The target was a DUF600 domain-containing protein from Pseudomonadota.

Target sequence: MTPEIEALYPEIGQELLNALPSDFRQAWATAELLDDVSGTEVFYQTQQNEYFHIYDGLDDLDDLIFNLREQFKSLKQDVWSTITVWLNEEGRFSIDFGYEDVSDLGTAGARRKDWIKKNIGEHAKINYE

Starting nanobody, numbered sequentially along the chain: QVQLQESGGGLVQAGGSLRLSCAASGNIFNIISMGWYRQAPGKERELVASIFSNGYGYYADSVKGRFTISRDNAKNTVYLQMNSLKPEDTAVYYCAAGELERDGNTVTLGEDPPYWGQGTQVTVSS

Here is the predicted structure of the unmutated complex.
């Protein structure tokens, strides 16, 4: 990893934290990227086990994720199409990269459902904004 | 190889304060977080506070509002200011440093930091 890429990981974490309420327990940011940046979405869980969704006001996070992908492209590495950022109240975090085909907008809803099932859980009741 | 050196432990009365320091040296380019763990006799080691290189900090519930973690990136040194100390804070405090690990398509800050100091004793008397 280059210093430029390594510096982006904690910046992405910080911008995700900036979107969250003080009582969050854990959170996810997810995005699908092709040539154009598709919008970044955030989900978080509260200490009361309620789940919420954020999709507005994420421009800075979206810019960081786009820049991260541009850094991977400059290294001639395989370029990921999906990203999931997870962090919790302890400041632990992970970033998972995916390579699935995201070009079919007609299946975007199904991909989002599958993402929620895999990462959050099929039974989570999410309060959408 | 990374070496961590703690300082600042000791004996203090309840309600008092101590400041711990942890200096990192060696090949530190992959170190993105540093933090403090503690282990009291007969108990499991627990995370007390951690800080990323960008200044994001975490605190265990038991120390929130009393402890402050800070970082001097120029010195590669992390500080733990411990105020309003209680006998329950008595423990060996360990400095630890984590780095991002890549495993296939995943980058994580692992739960088991690869680098540890030797520990410094903090004893809070009533």

All structures and outcomes here were computed, not measured in an experiment.

## Variant 1: F52P/N105T/T106V

F52P/N105T/T106V was predicted to weaken the complex greatly, and no reliable pose emerged. In the starting binder, CDR2 Phe52 lay against target Phe93. In CDR3, Asn105 paired backbones with target Phe97 and touched Tyr99, while Thr106 hydrogen-bonded to target Asp96. Proline removed an aromatic ring and valine a hydroxyl, but no single edit could be blamed.

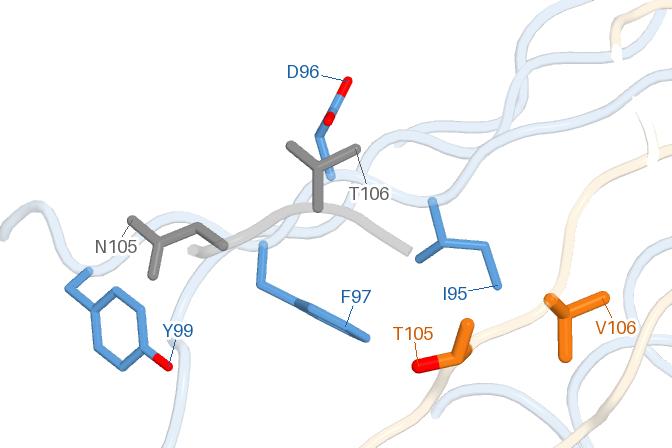
N105T/T106V laid onto the earlier pose near Asp96, Phe97 and Tyr99, with old side chains gray, new ones orange and target residues blue. Only one of the repeated predictions is pictured each time, with dashes for its possible hydrogen bonds; the text goes by what most predictions agree on, which may be fewer bonds.

## Variant 2: T106D/V107M

In the model, T106D/V107M left the binder much worse at binding, with no dependable pose. Aspartate replaced the hydrogen-bond partner of target Asp96 with a like charge, probably causing repulsion. Binder Val107 had touched target Tyr9 and paired backbones with Ile95, and the longer methionine may have fitted poorly there.

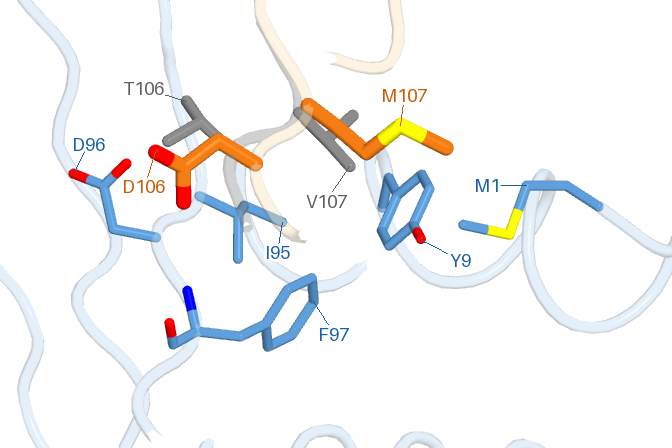
T106D/V107M laid onto the earlier pose near target Tyr9, Ile95 and Asp96.

## Variant 3: S50P/L100I

For S50P/L100I, the computed verdict was weaker binding, and the pose was uncertain. CDR2 Ser50 had only grazed target Glu90, whereas CDR3 Leu100 rested against target Tyr9 and Phe93. Isoleucine branches closer to the backbone and may have suited those rings less well, or proline may have distorted the start of CDR2.

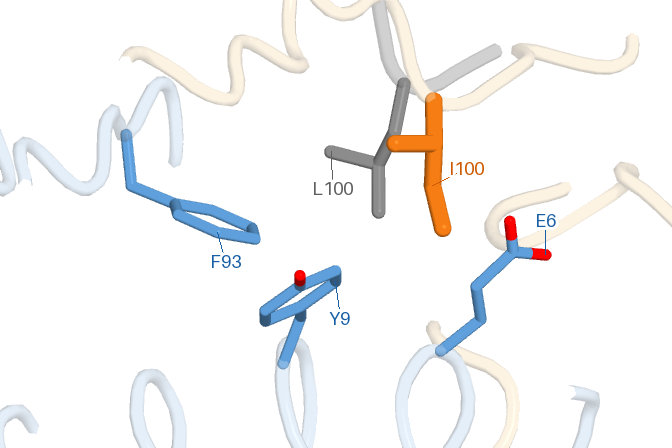
L100I beside target Glu6, Tyr9 and Phe93.

## Variant 4: V107I/G110E/E111M

With V107I/G110E/E111M, the modelled binder held on about as tightly as before. In CDR3, Ile107 kept valine's contacts and added packing against target Ile95. Glu110 replaced glycine's backbone hydrogen bond to target Arg92 with a salt bridge. Met111 left Arg92 for target Gly13, Gln14, Gly91 and Phe93, also pairing backbones with Gly91.

However, the pose shifted, taking binder Phe52 off target Phe93 and binder Tyr58 off Glu90. Gains and losses seemingly cancelled, and the starting design remained the incumbent.

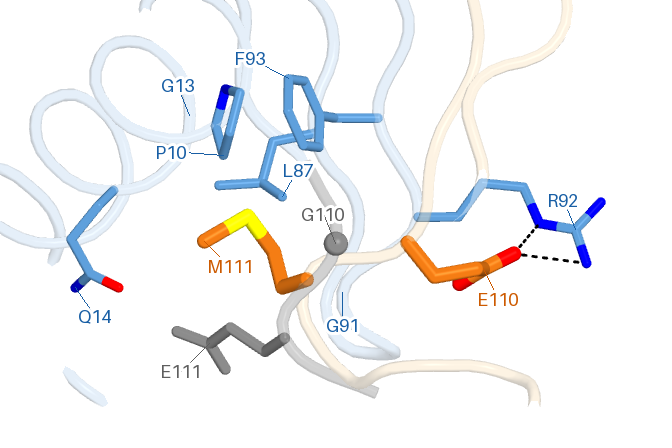
G110E/E111M near target Gly91, Arg92 and Phe93, with the old binder laid onto the new pose.

## Variant 5: S53I/V107Y

S53I/V107Y likely bound far more loosely than the incumbent, and its placement was unreliable. CDR2 Ser53 had made no consistent target contact. That made crowding by Tyr107 near target Tyr9 and Ile95 a plausible cause, although an indirect effect of Ile53 could not be excluded.

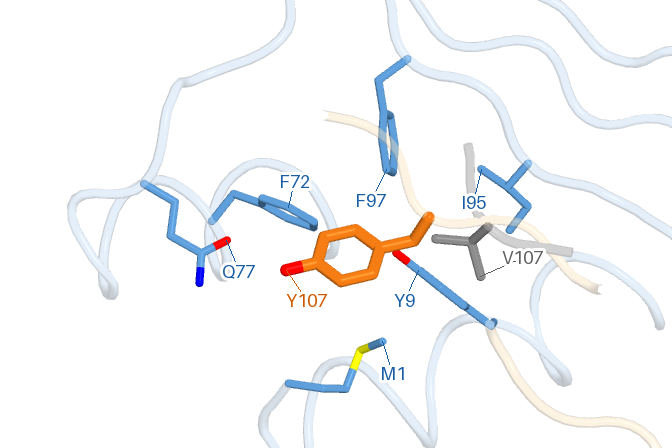
V107Y among target Tyr9, Phe72, Ile95 and Phe97.

## Variant 6: L100P

Carrying L100P alone, the binder was severely impaired in predicted binding and had no convincing pose. Proline lacks leucine's reach toward target Tyr9 and Phe93, and it also constrains the backbone. Together with variant 3, this suggested that leucine's shape mattered beyond its hydrophobicity.

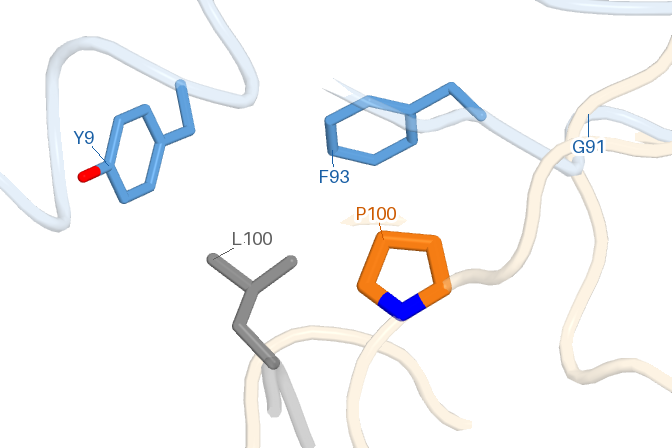
L100P laid onto the earlier pose near target Tyr9 and Phe93.

## Variant 7: N105I

N105I was expected to weaken the complex sharply, again without a trustworthy pose. Binder Asn105 had paired with target Phe97 through its backbone, but a side chain still influences which backbone shapes are accessible. Both isoleucine and the earlier threonine are beta-branched, and may have disfavored the conformation needed beside Phe97 and Tyr99.

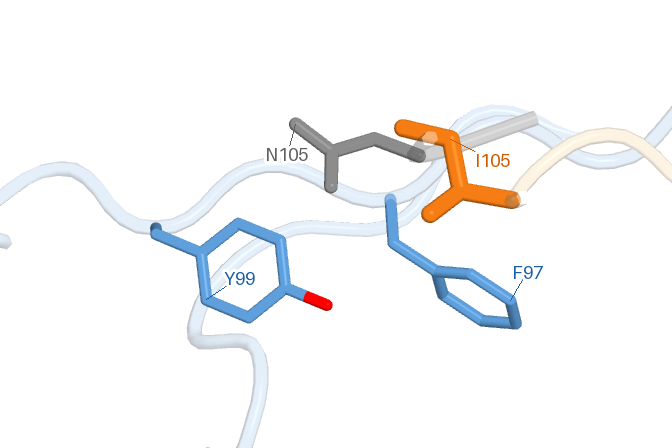
N105I beside target Phe97 and Tyr99.

## Variant 8: I32V/S50H/Y56L

I32V/S50H/Y56L appeared to make the binder better at binding in the model, and it became the incumbent. CDR1 Val32 touched target Pro10, where isoleucine had made no lasting contact. In CDR2, His50 reached further than serine, hydrogen-bonding to the backbone of target Glu90 and resting on Gly91. Leu56 preserved tyrosine's hydrophobic contact with target Leu17. Histidine's new contacts offered an attractive explanation, but the three edits were not separated.

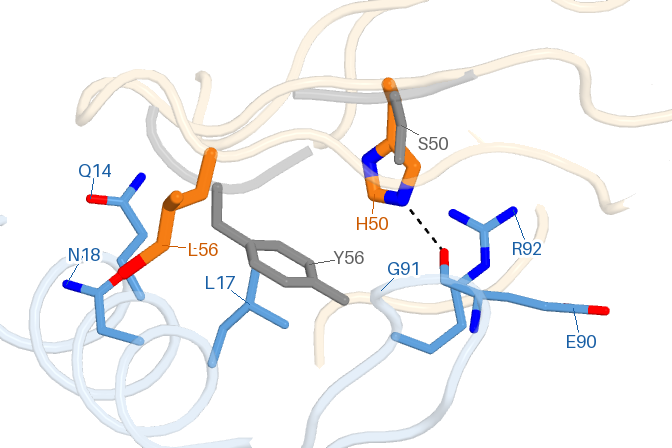
S50H/Y56L near target Leu17, Glu90 and Gly91, with the old binder laid onto the new pose.

## Variant 9: Y58S/R102I

The prediction for Y58S/R102I was worsened binding. CDR2 Tyr58 had lain against target Glu89 and Glu90, contacts that the small serine did not maintain. In the incumbent, CDR3 Arg102 formed a salt bridge with target Glu6, which isoleucine merely brushed. Binder His50 also lost its packing on target Gly91. Both edits could have contributed.

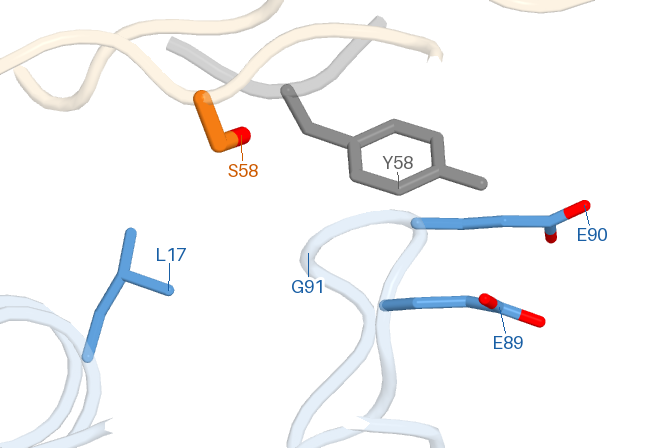
Y58S near target Leu17, Glu89, Glu90 and Gly91.

## Variant 10: F29S

With F29S, the binder appeared to bind about as tightly in the model, so the edit was not kept. Neither side chain at this CDR1 position contacted the target consistently. Binder His50 again slipped off target Gly91, suggesting that this loss alone cost little.

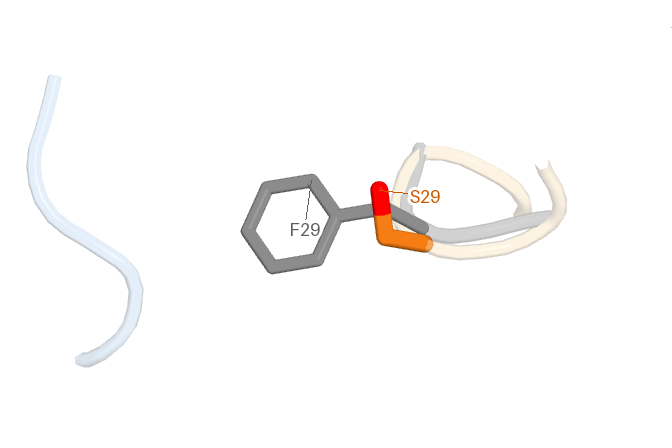
F29S, with the old binder laid onto the new pose and no target residue close enough to draw.

## Variant 11: R102L

R102L was predicted to bind more loosely than the incumbent. Leucine gave up the salt bridge to target Glu6 for a glancing contact with Met1, and binder Thr106 stopped packing against target Asp96. As in variant 9, a hydrophobic side chain seemed a poor substitute for a positive charge facing this acidic helix residue.

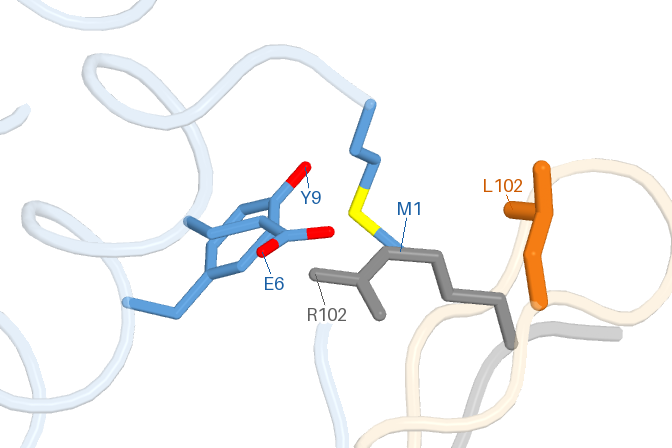
R102L near target Met1, Glu6 and Tyr9.

## Variant 12: Y58F

Carrying Y58F, the binder improved in predicted binding, and the edit was kept. Tyrosine had contacted target Glu89 and Glu90, whereas phenylalanine touched Leu17, Leu87, Glu90 and Gly91. Dropping the hydroxyl probably let the ring settle against a more hydrophobic patch, an option serine had lacked. Binder Asn54 also regained packing and a hydrogen bond at target Pro10. The gain came despite binder Asp61 approaching the like-charged target Glu89.

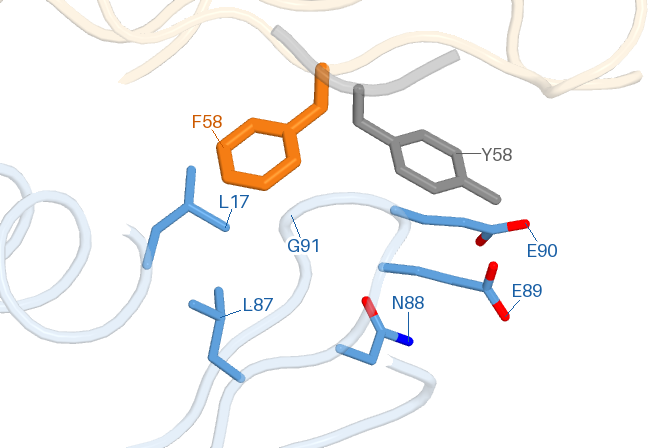
Y58F near target Leu17, Leu87, Glu90 and Gly91.

## Variant 13: N54F/E101V

N54F/E101V was expected to strengthen the complex, and both edits were carried forward. CDR2 Phe54 traded asparagine's hydrogen bond to the backbone of target Pro10 for broader packing across Pro10, Gly13, Gln14 and Phe93. Side-chain-free Gly13 plausibly left room for a ring against the helix. CDR3 position 101 made no regular contact before or after, so Phe54 was the likelier contributor, though it was never tested alone.

The pose also moved. Binder Leu56 gained target Leu87 and Gly91 while leaving Gln14, and binder Thr108 hydrogen-bonded to the backbone of target Phe93. Binder His50 lost its bond to target Glu90, and binder Phe52 left Pro10.

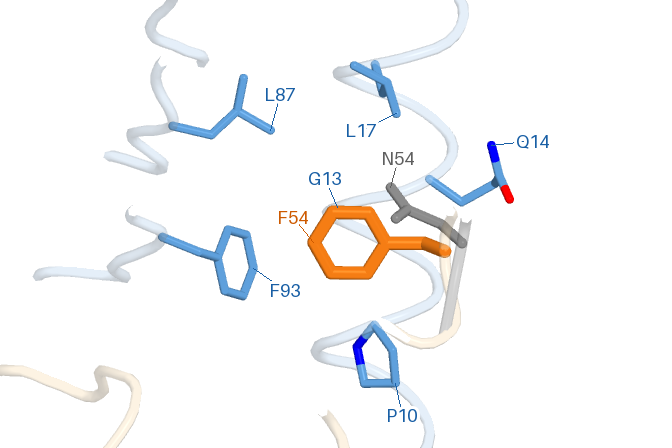
N54F near target Pro10, Gly13, Gln14 and Phe93, with the old binder laid onto the new pose.

## Variant 14: N30H/L56A

In the model, N30H/L56A left the binder worse at binding. CDR1 position 30 only skimmed target Glu6 with either residue. Binder Leu56 had covered target Leu17, Leu87 and Gly91, but alanine reached only Leu17. That lost hydrophobic coverage was the probable cost, and new contacts from binder Phe52, Phe58 and Leu109 evidently did not offset it.

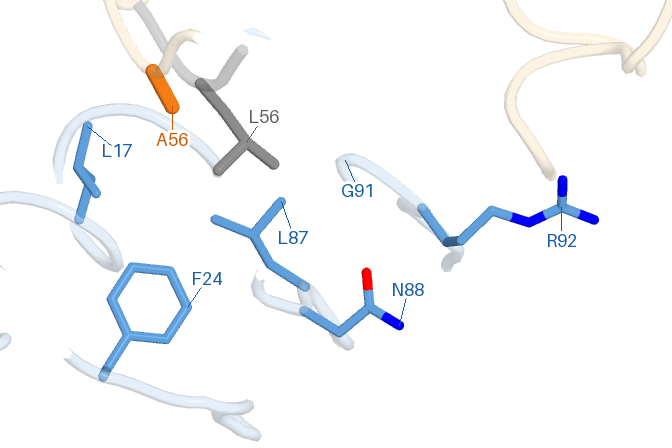
L56A near target Leu17, Leu87 and Gly91.

## Variant 15: N30K/H50S/G55W

For N30K/H50S/G55W, the computed verdict was much weaker binding. Binder Lys30 lost asparagine's faint contact with target Glu6. His50 had by now been packing on target Gly91 and hydrogen-bonding to its backbone, while serine just grazed Glu90. Despite its bulk, CDR2 Trp55 only brushed target Gln14, much as glycine had brushed Leu17.

Binder Phe54 also lost target Gly13 and Phe93, and binder Leu56 lost Leu87, although CDR3 gained contacts at Arg92 and Phe93. Removing histidine or replacing the flexible glycine may have unsettled CDR2.

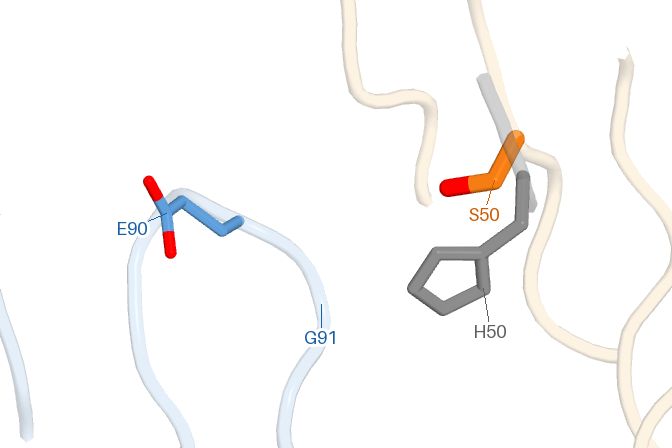
H50S beside target Glu90 and Gly91.

## What this target wanted

The best design was variant 13, carrying I32V/S50H/N54F/Y56L/Y58F/E101V. It had a confidently modelled interface and was predicted to bind far better than the start.

Final sequence: QVQLQESGGGLVQAGGSLRLSCAASGNIFNIVSMGWYRQAPGKERELVAHIFSFGLGFYADSVKGRFTISRDNAKNTVYLQMNSLKPEDTAVYYCAAGELVRDGNTVTLGEDPPYWGQGTQVTVSS

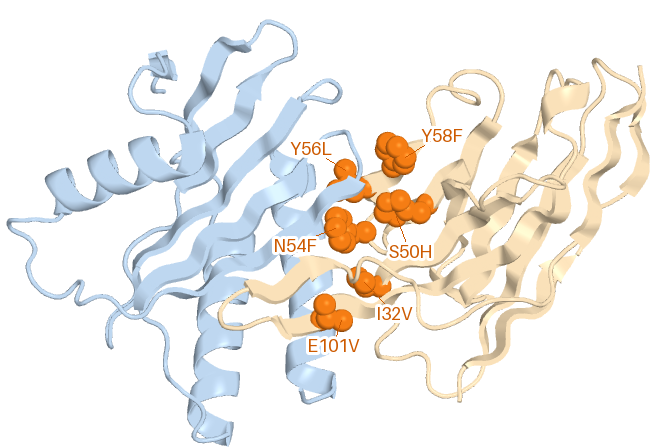
The whole final complex, with the target pale blue, the binder pale orange and side chains that differ from the start as orange spheres.

The predictions favored a CDR3 running along the target's Phe93 to Phe97 strand. It used Asn105 at Phe97, Thr106's hydroxyl at Asp96, a compact branched residue at 107 beside Tyr9 and Ile95, and Thr108 at Phe93, with Leu100 against Tyr9 and Phe93. Arginine at 102 beat hydrophobic replacements, although its salt bridge was not among the final contacts.

In CDR2, they favored His50 at the backbone of target Gly91, aromatic rings at 52, 54 and 58, and Leu56 over target Leu17 and Leu87. CDR1 Val32 added contact with target Pro10.

They argued against proline at binder position 100 and beta-branching at 105. With less certainty, because the edits came in combinations, they also disfavored proline at 50 or 52, an acid facing target Asp96, long or bulky residues at 107, tryptophan at 55, and small side chains at 50, 56 or 58.